Substitutions in a nanobody against a Mycobacteriaceae monooxygenase

The target is an antibiotic biosynthesis monooxygenase from Mycobacteriaceae.

Target sequence: MSPTLLHLPILAGQTPETKEFLAELSGPRAQAYAESQRALEVGKEAWFITRSGDDDILVAYLESVDFAVALQRMSASAQPFDRWFKDRLRSCTGLDLDNPPAMSLPELAAYYTES

Starting nanobody (VHH), numbered sequentially along the chain: QVQLVESGGGPVEAGGSLRLSCAASGRTDDIVAIAWFRQAPGKEREFLSVLIEYNGRASIADSVKGRFTMSRDPAKITVYLQMNGLKPEDTAVYYCAAVHYDPDSGSSIFRYDYDWGQGTQVTVSS

Structure prediction before any mutation:
Amino acid sequence: MSPTLLHLPILAGQTPETKEFLAELSGPRAQAYAESQRALEVGKEAWFITRSGDDDILVAYLESVDFAVALQRMSASAQPFDRWFKDRLRSCTGLDLDNPPAMSLPELAAYYTES
Amino acid sequence: QVQLVESGGGPVEAGGSLRLSCAASGRTDDIVAIAWFRQAPGKEREFLSVLIEYNGRASIADSVKGRFTMSRDPAKITVYLQMNGLKPEDTAVYYCAAVHYDPDSGSSIFRYDYDWGQGTQVTVSS
Repeated sequence: MSPTLLHLPILAGQTPETKEFLAELSGPRAQAYAESQRALEVGKEAWFITRSGDDDILVAYLESVDFAVALQRMSASAQPFDRWFKDRLRSCTGLDLDNPPAMSLPELAAYYTES
Repeated sequence: QVQLVESGGGPVEAGGSLRLSCAASGRTDDIVAIAWFRQAPGKEREFLSVLIEYNGRASIADSVKGRFTMSRDPAKITVYLQMNGLKPEDTAVYYCAAVHYDPDSGSSIFRYDYDWGQGTQVTVSS
């Protein structure tokens, strides 16, 4: 699996909504989230919130078989959880996963795994 | 580029109401949110409210929740800030801002580009 990093600015005033969204992924929606991740062939995903200048930034680290394929599958998905996920992410960050923009992803510069 | 024009500010007695307008023109297709801020003399700019364009939902800052509400004109990209129960501490310059992704960024990080209005003065007398 290959690492991918995303930096998504959080829209003004939406940091509490973002924290609530992420808490639901670990809480009541954890099973549906796991099923969605398996369908995307994502093996790990971690979410961070950090500050950069005056903005809060939502940072996603994930490991997938093929991120471009995962993104395409999410874009095409009409599953109820995936629709909810895309709506919540768009409210928090403005990123529209139904019509994802061209992305210039961070370059993977070093990677260690114990195996 | 988006041009924003605020209006509706002015003097008001404590306890009174004002309705601010923010009219957007120019390249409005890429707007992801419109927000209201205020800045009192000697203070940092304070976030008040945001309206998310794709779903029309608004979030209001805790400091003004229950007194301020945000809405938009469905026929235009015009947003309103309804301010009720005004207090002298609400005296400030009120700004709207249009938020969009920066489409020319070569960065691996999404960035917001903000277009700001010139502001409208609200003065609340005791």

All structures and binding effects described here are computed predictions, not measurements.

1. Asp104Glu is predicted to make no real difference to binding. This binder position in CDR3 has no stable contact with the target as either residue, and the substitution only lengthens the side chain while keeping its charge. The starting design is retained.

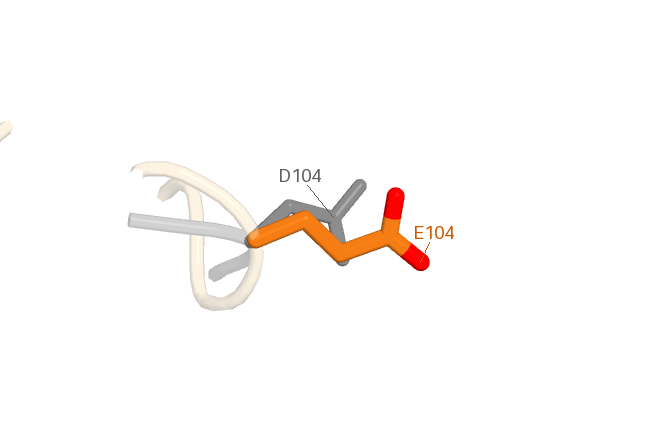
Asp104Glu, with the old side chain gray and the new one orange; target residues, blue in close-ups, are too distant to appear here. Throughout, dashed lines are the polar contacts of just the one model drawn; only those that persist from model to model count as bonds in the text.

2. Ile52Ser/Ser108Leu strongly destabilizes the modelled complex. Beforehand, Ile52 in CDR2 rests against target Gln14, and Ser108 in CDR3 against target Leu105 and Pro106; afterwards, the binder cannot be placed reliably. Lost packing at 52 or crowding at 108 could be responsible, and neither substitution is kept.

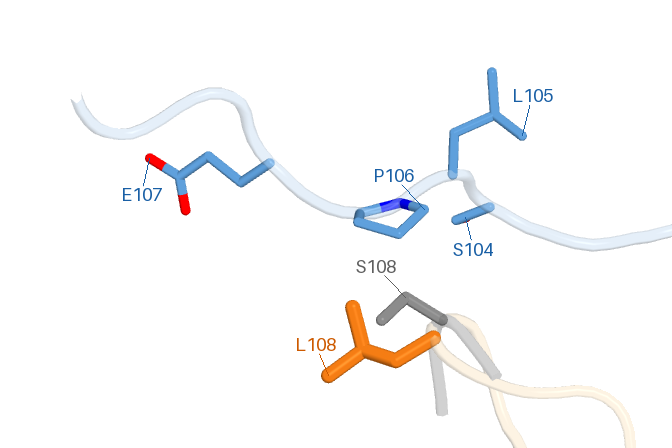
Ser108Leu with target Ser104, Leu105, Pro106 and Glu107.

3. The predicted effect of Ser59Gly/Tyr101His/Tyr114Pro is to weaken binding greatly. In the starting design, Ser59 in CDR2 hydrogen-bonds to target Gln14, while in CDR3 Tyr101 bonds to the backbone of target Thr93, Gly94 and Leu95, and Tyr114 grazes target Ala12. The variant has no dependable binding geometry, so the loss cannot be traced to one substitution. All are dropped.

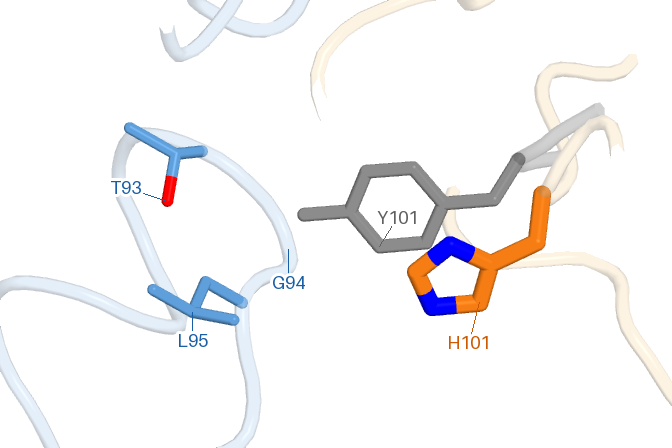
Tyr101His with target Thr93, Gly94 and Leu95.

4. Swapping in Tyr54His/Asn55Tyr/Tyr112Gln is expected to leave a much weaker binder. In CDR2, Tyr54 originally hydrogen-bonds to target Asp87 and Ser91, and Asn55 also bonds to that serine. Tyr112 in CDR3 lies against target Pro9 and Leu11 and bonds to the backbone of target Pro9 and Thr93. Disturbing both patches at once may explain why no reliable complex emerges, and the starting design stands.

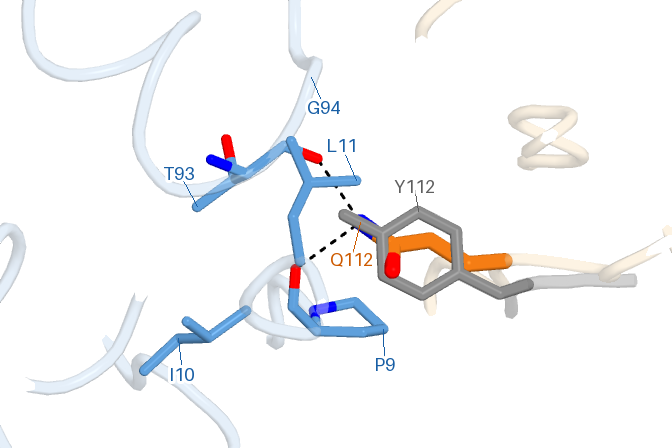
Tyr112Gln with target Pro9, Ile10, Leu11, Thr93 and Gly94.

5. As a result of Ser108Met, predicted affinity is lost. Serine fits against target Leu105 and Pro106, whereas methionine leaves the binder's placement uncertain. This single substitution suggests that a long side chain suits the site poorly, which may also apply to leucine in design 2. It is not kept.

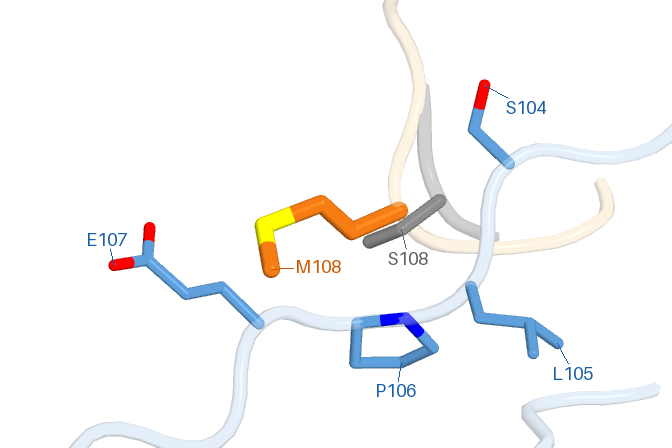
Ser108Met with target Ser104, Leu105, Pro106 and Glu107.

6. Tyr101Leu/Ser105Thr, both in CDR3, amounts to a large predicted gain for binding. Residue 101 gives up its hydrogen bonds to the target backbone and instead packs against target Pro9 and Leu95, nonpolar partners well matched to leucine. Binder residue 105 makes no lasting contact before or after, so leucine is the likelier cause, although it is not tested alone. Elsewhere, binder Tyr54 and Asn55 lose their bonds to target Ser91, binder Ser59 switches from target Gln14 to the Gly13 backbone, and binder Ser108 gains a bond to the backbone of target Leu5. This becomes the best design so far.

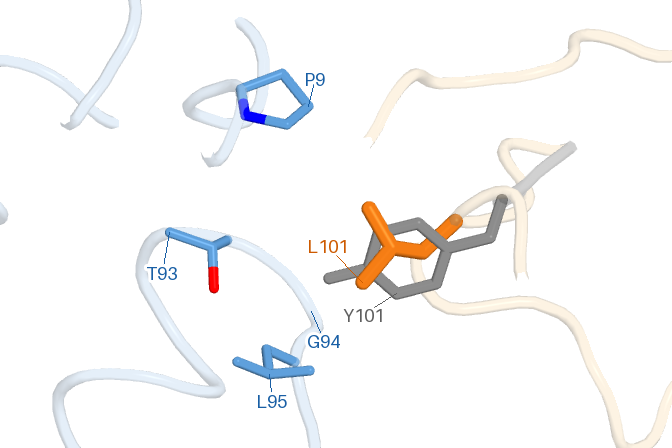
Tyr101Leu with target Pro9, Thr93, Gly94 and Leu95.

7. Tyr54Ile/Ser107Thr/Tyr112Arg severely destabilizes the predicted complex. In the best design so far, Tyr54 bonds to target Asp87, Ser107 in CDR3 brushes target Met103 and Ser104, and Tyr112 lies along target Pro9, Ile10 and Leu11 while bonding to the backbone. Isoleucine has no polar group, and arginine brings charge to a largely nonpolar patch. Either could matter, but the variant gives no trustworthy structure to check and is discarded.

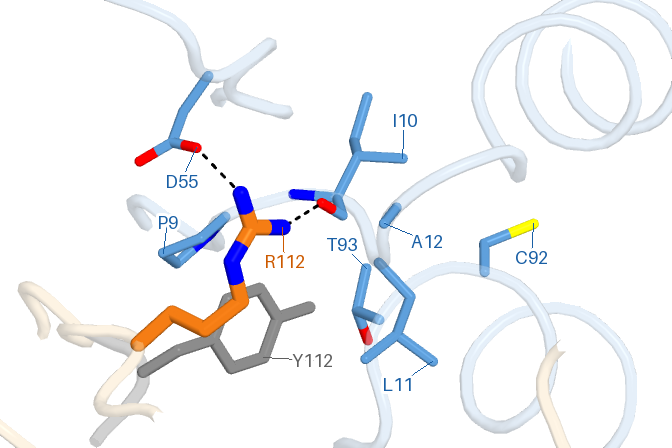
Tyr112Arg with target Pro9 to Ala12, Asp55, Cys92 and Thr93.

8. What Tyr54Leu/Tyr114Leu does to computed binding is weaken it sharply, leaving the binding geometry unresolved. Tyr114 only skims target Asp55 beforehand, while Tyr54 packs against target Asp87, Arg90 and Ser91 and hydrogen-bonds to the aspartate. A leucine side chain cannot supply that bond, which makes position 54 the more plausible source of the loss. Neither substitution is carried forward.

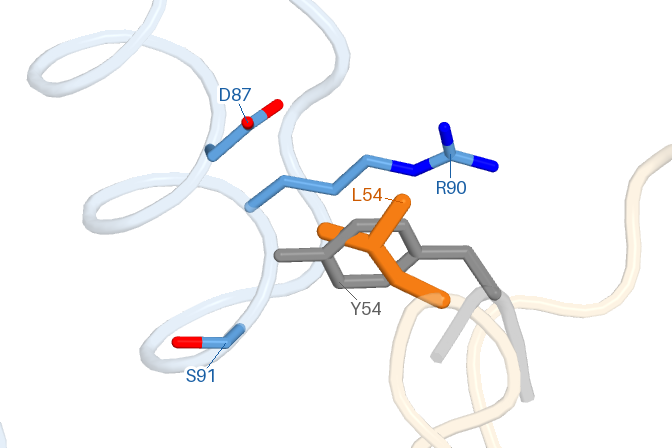
Tyr54Leu with target Asp87, Arg90 and Ser91.

9. Introducing Tyr54Asn/Ser107Asn is predicted to give a far weaker binder, again without a reliable placement. Asparagine can form hydrogen bonds, but it may be too small to reproduce the tyrosine ring's contacts with the target helix at Asp87, Arg90 and Ser91. Binder Ser107 makes only marginal contact, though its replacement could contribute. Design 6 remains the best design so far.

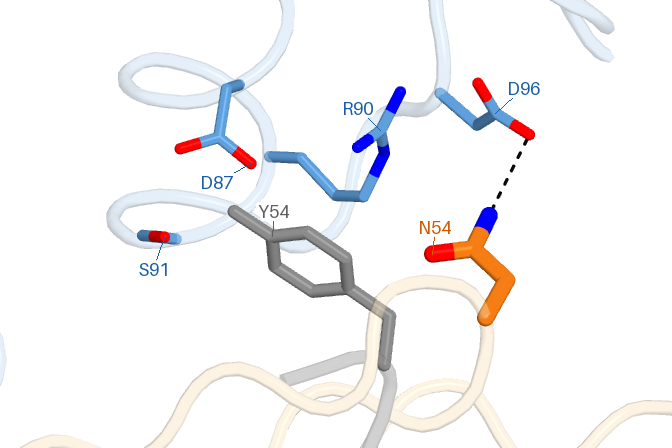
Tyr54Asn with target Asp87, Arg90, Ser91 and Asp96.

10. With Tyr54His, predicted affinity is gained. Histidine loses the bond to the backbone of target Asp87 but still bonds to its side chain and packs against target Arg90 and Ser91. Binder Ile52 now contacts target Ser91, and binder Asn55 and Ser59 recover their bonds to target Ser91 and Gln14, respectively, while the bonds to the backbone of target Gly13 and Leu5 disappear. A compact polar ring seems to let CDR2 settle more favorably. The substitution is kept, and it suggests that the loss in design 4 arose from the accompanying substitutions or the different background.

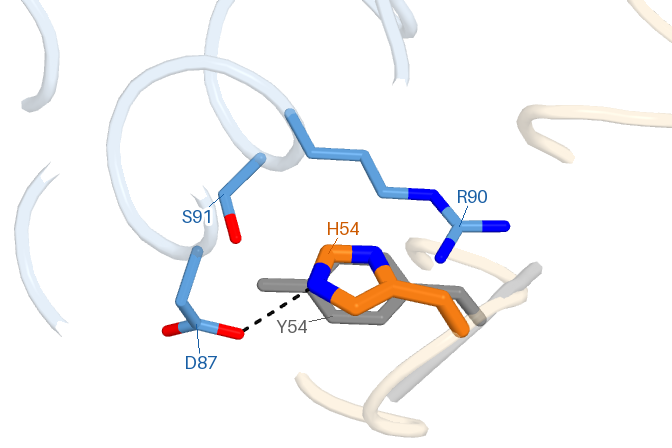
Tyr54His with target Asp87, Arg90 and Ser91.

11. Arg111Lys appears essentially neutral for predicted binding. Both side chains are positively charged, and at this CDR3 position each makes only glancing contact with target Pro9. Arginine stays.

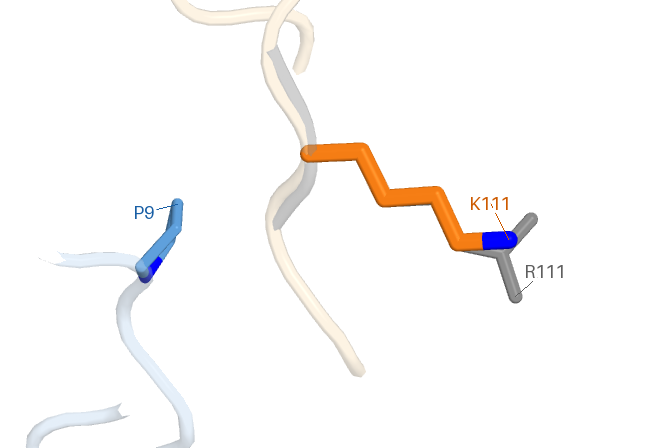
Arg111Lys with target Pro9.

12. Leu101Trp/Ser107His greatly destabilizes the modelled complex. Tryptophan contacts target Gly94 and Leu95 but loses leucine's packing against target Pro9, while binder residue 107 still only grazes target Ser104. The backbone bond between binder Phe110 and target His7 also goes, as does the packing of binder Ala33 with target Leu11 and of binder Tyr112 with target Ile10. The bulky indole may push neighboring residues out of place, although its effect is not isolated. Both substitutions are dropped.

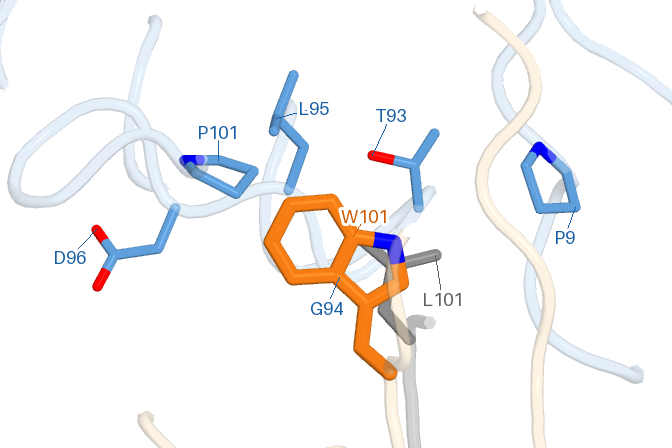
Leu101Trp with target Pro9, Thr93 to Asp96, and Pro101.

13. The computed effect of Val50Gly/Phe110Val/Arg111Lys is to weaken binding. Glycine removes the contact of Val50, in CDR2, with target Gln14. In CDR3, Val110 retains packing against target Leu8, Pro9 and Met103 but lacks phenylalanine's reach to target Leu95 and Pro101 and its backbone bond to target His7. Binder Ile52, Ser59 and Leu101 also lose contacts. Since Arg111Lys alone is about neutral, the shrunken side chains at 50 and 110 are the likely causes. The design is set aside.

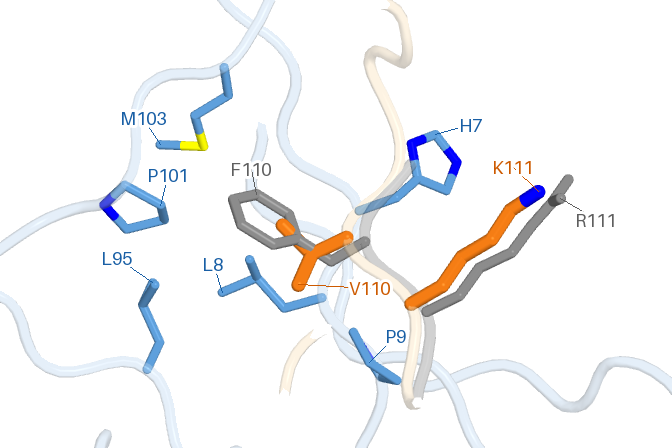
Phe110Val/Arg111Lys with target His7, Leu8, Pro9, Leu95, Pro101 and Met103.

14. Swapping in Gly106Lys/Ser108Gly/Ile109Tyr, all in CDR3, is expected to leave a stronger binder. Residue 108 trades packing against target Leu105 and Pro106 for backbone-to-backbone hydrogen bonds with target His7 and Ser104, plausibly because glycine lets the chains approach closely. Tyr109 preserves isoleucine's packing against target His7 and adds a hydrogen bond to it, while binder residue 106 remains without stable contact. Binder Ser107 gains packing with target Ser104 and Leu105, and binder Leu101 with target Gly94, though binder Phe110 leaves target Pro9. The individual contributions are not separated, and all three substitutions enter the best design so far.

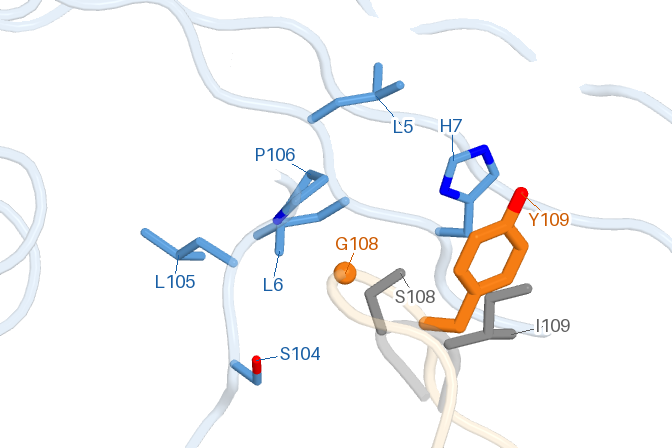
Ser108Gly/Ile109Tyr with target Leu5 to His7 and Ser104 to Pro106.

15. As a result of Gly108Phe, modelled affinity falls. The ring lies against target Ser104, Leu105 and Pro106, but glycine's backbone bonds vanish and binder Ser107 loses its packing with target Ser104 and Leu105. Together with the methionine and leucine designs, this suggests that close backbone approach is worth more here than side-chain bulk. Glycine is retained.

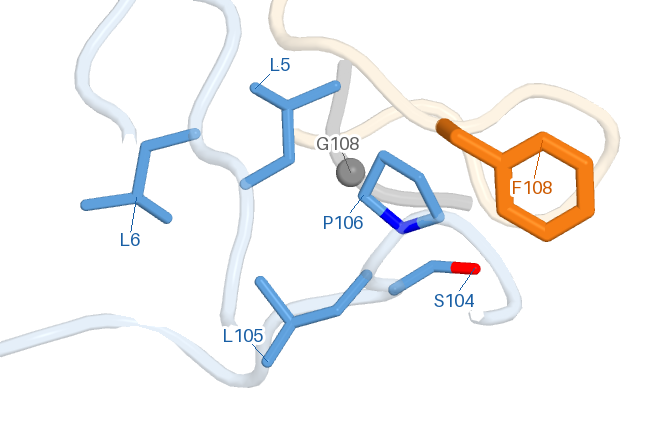
Gly108Phe with target Leu5, Leu6, Ser104, Leu105 and Pro106.

16. Tyr112Leu is a predicted loss for binding. Leucine still meets target Pro9 and Leu11, but it lacks tyrosine's packing against target Ile10 and Thr93 and its bonds to the backbone of target Pro9, Leu11 and Thr93. Binder Leu101 also loses contact with target Gly94. Nonpolar character alone seems insufficient at this site, and tyrosine stays.

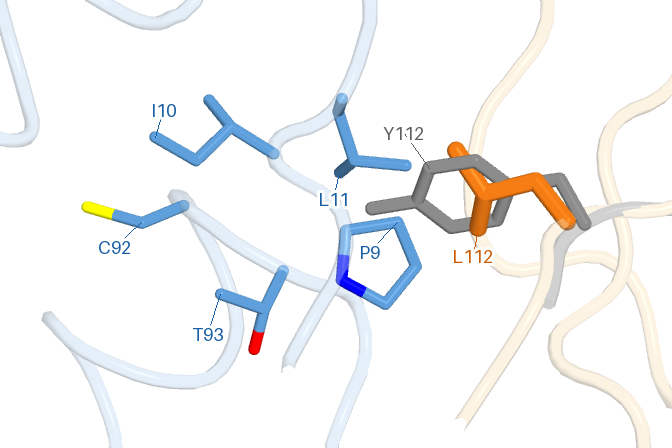
Tyr112Leu with target Pro9, Ile10, Leu11, Cys92 and Thr93.

The best design overall is design 14, which carries Tyr54His/Tyr101Leu/Ser105Thr/Gly106Lys/Ser108Gly/Ile109Tyr. It is predicted to bind far better than the starting nanobody, and its interface is modelled with confidence.

Final sequence: QVQLVESGGGPVEAGGSLRLSCAASGRTDDIVAIAWFRQAPGKEREFLSVLIEHNGRASIADSVKGRFTMSRDPAKITVYLQMNGLKPEDTAVYYCAAVHLDPDTKSGYFRYDYDWGQGTQVTVSS

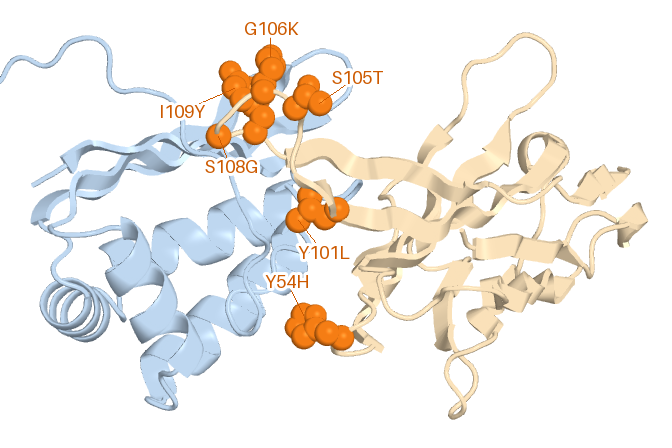
The whole final complex, with the target pale blue, the binder pale orange and side chains that differ from the start as orange spheres.

Against this target, the predictions favor a CDR3 that pairs its backbone with the target strand at His7 and covers the nearby nonpolar surface. Glycine at binder position 108 appears to allow that pairing, alongside Tyr109, which both packs against and bonds to target His7. Position 101 appears to suit a medium-sized aliphatic side chain against target Pro9 and Leu95, and position 110 an aromatic ring reaching target Leu8, Leu95, Pro101 and Met103. At 112, tyrosine is favored for combining packing with hydrogen bonds to the target backbone. In CDR2, the preference is for histidine at 54 against the target helix bearing Asp87, Arg90 and Ser91, supported by packing from binder Val50 and Ile52 and hydrogen bonds from binder Asn55 and Ser59.

The predictions disfavor bulk at binder position 108 and replacement of Tyr112. With less certainty, because the substitutions come in combinations, they also disfavor tryptophan at 101, smaller side chains at 50, 52 or 110, and residues without a ring at 54. Conservative substitutions at the peripheral binder positions 104 and 111 offer no predicted benefit.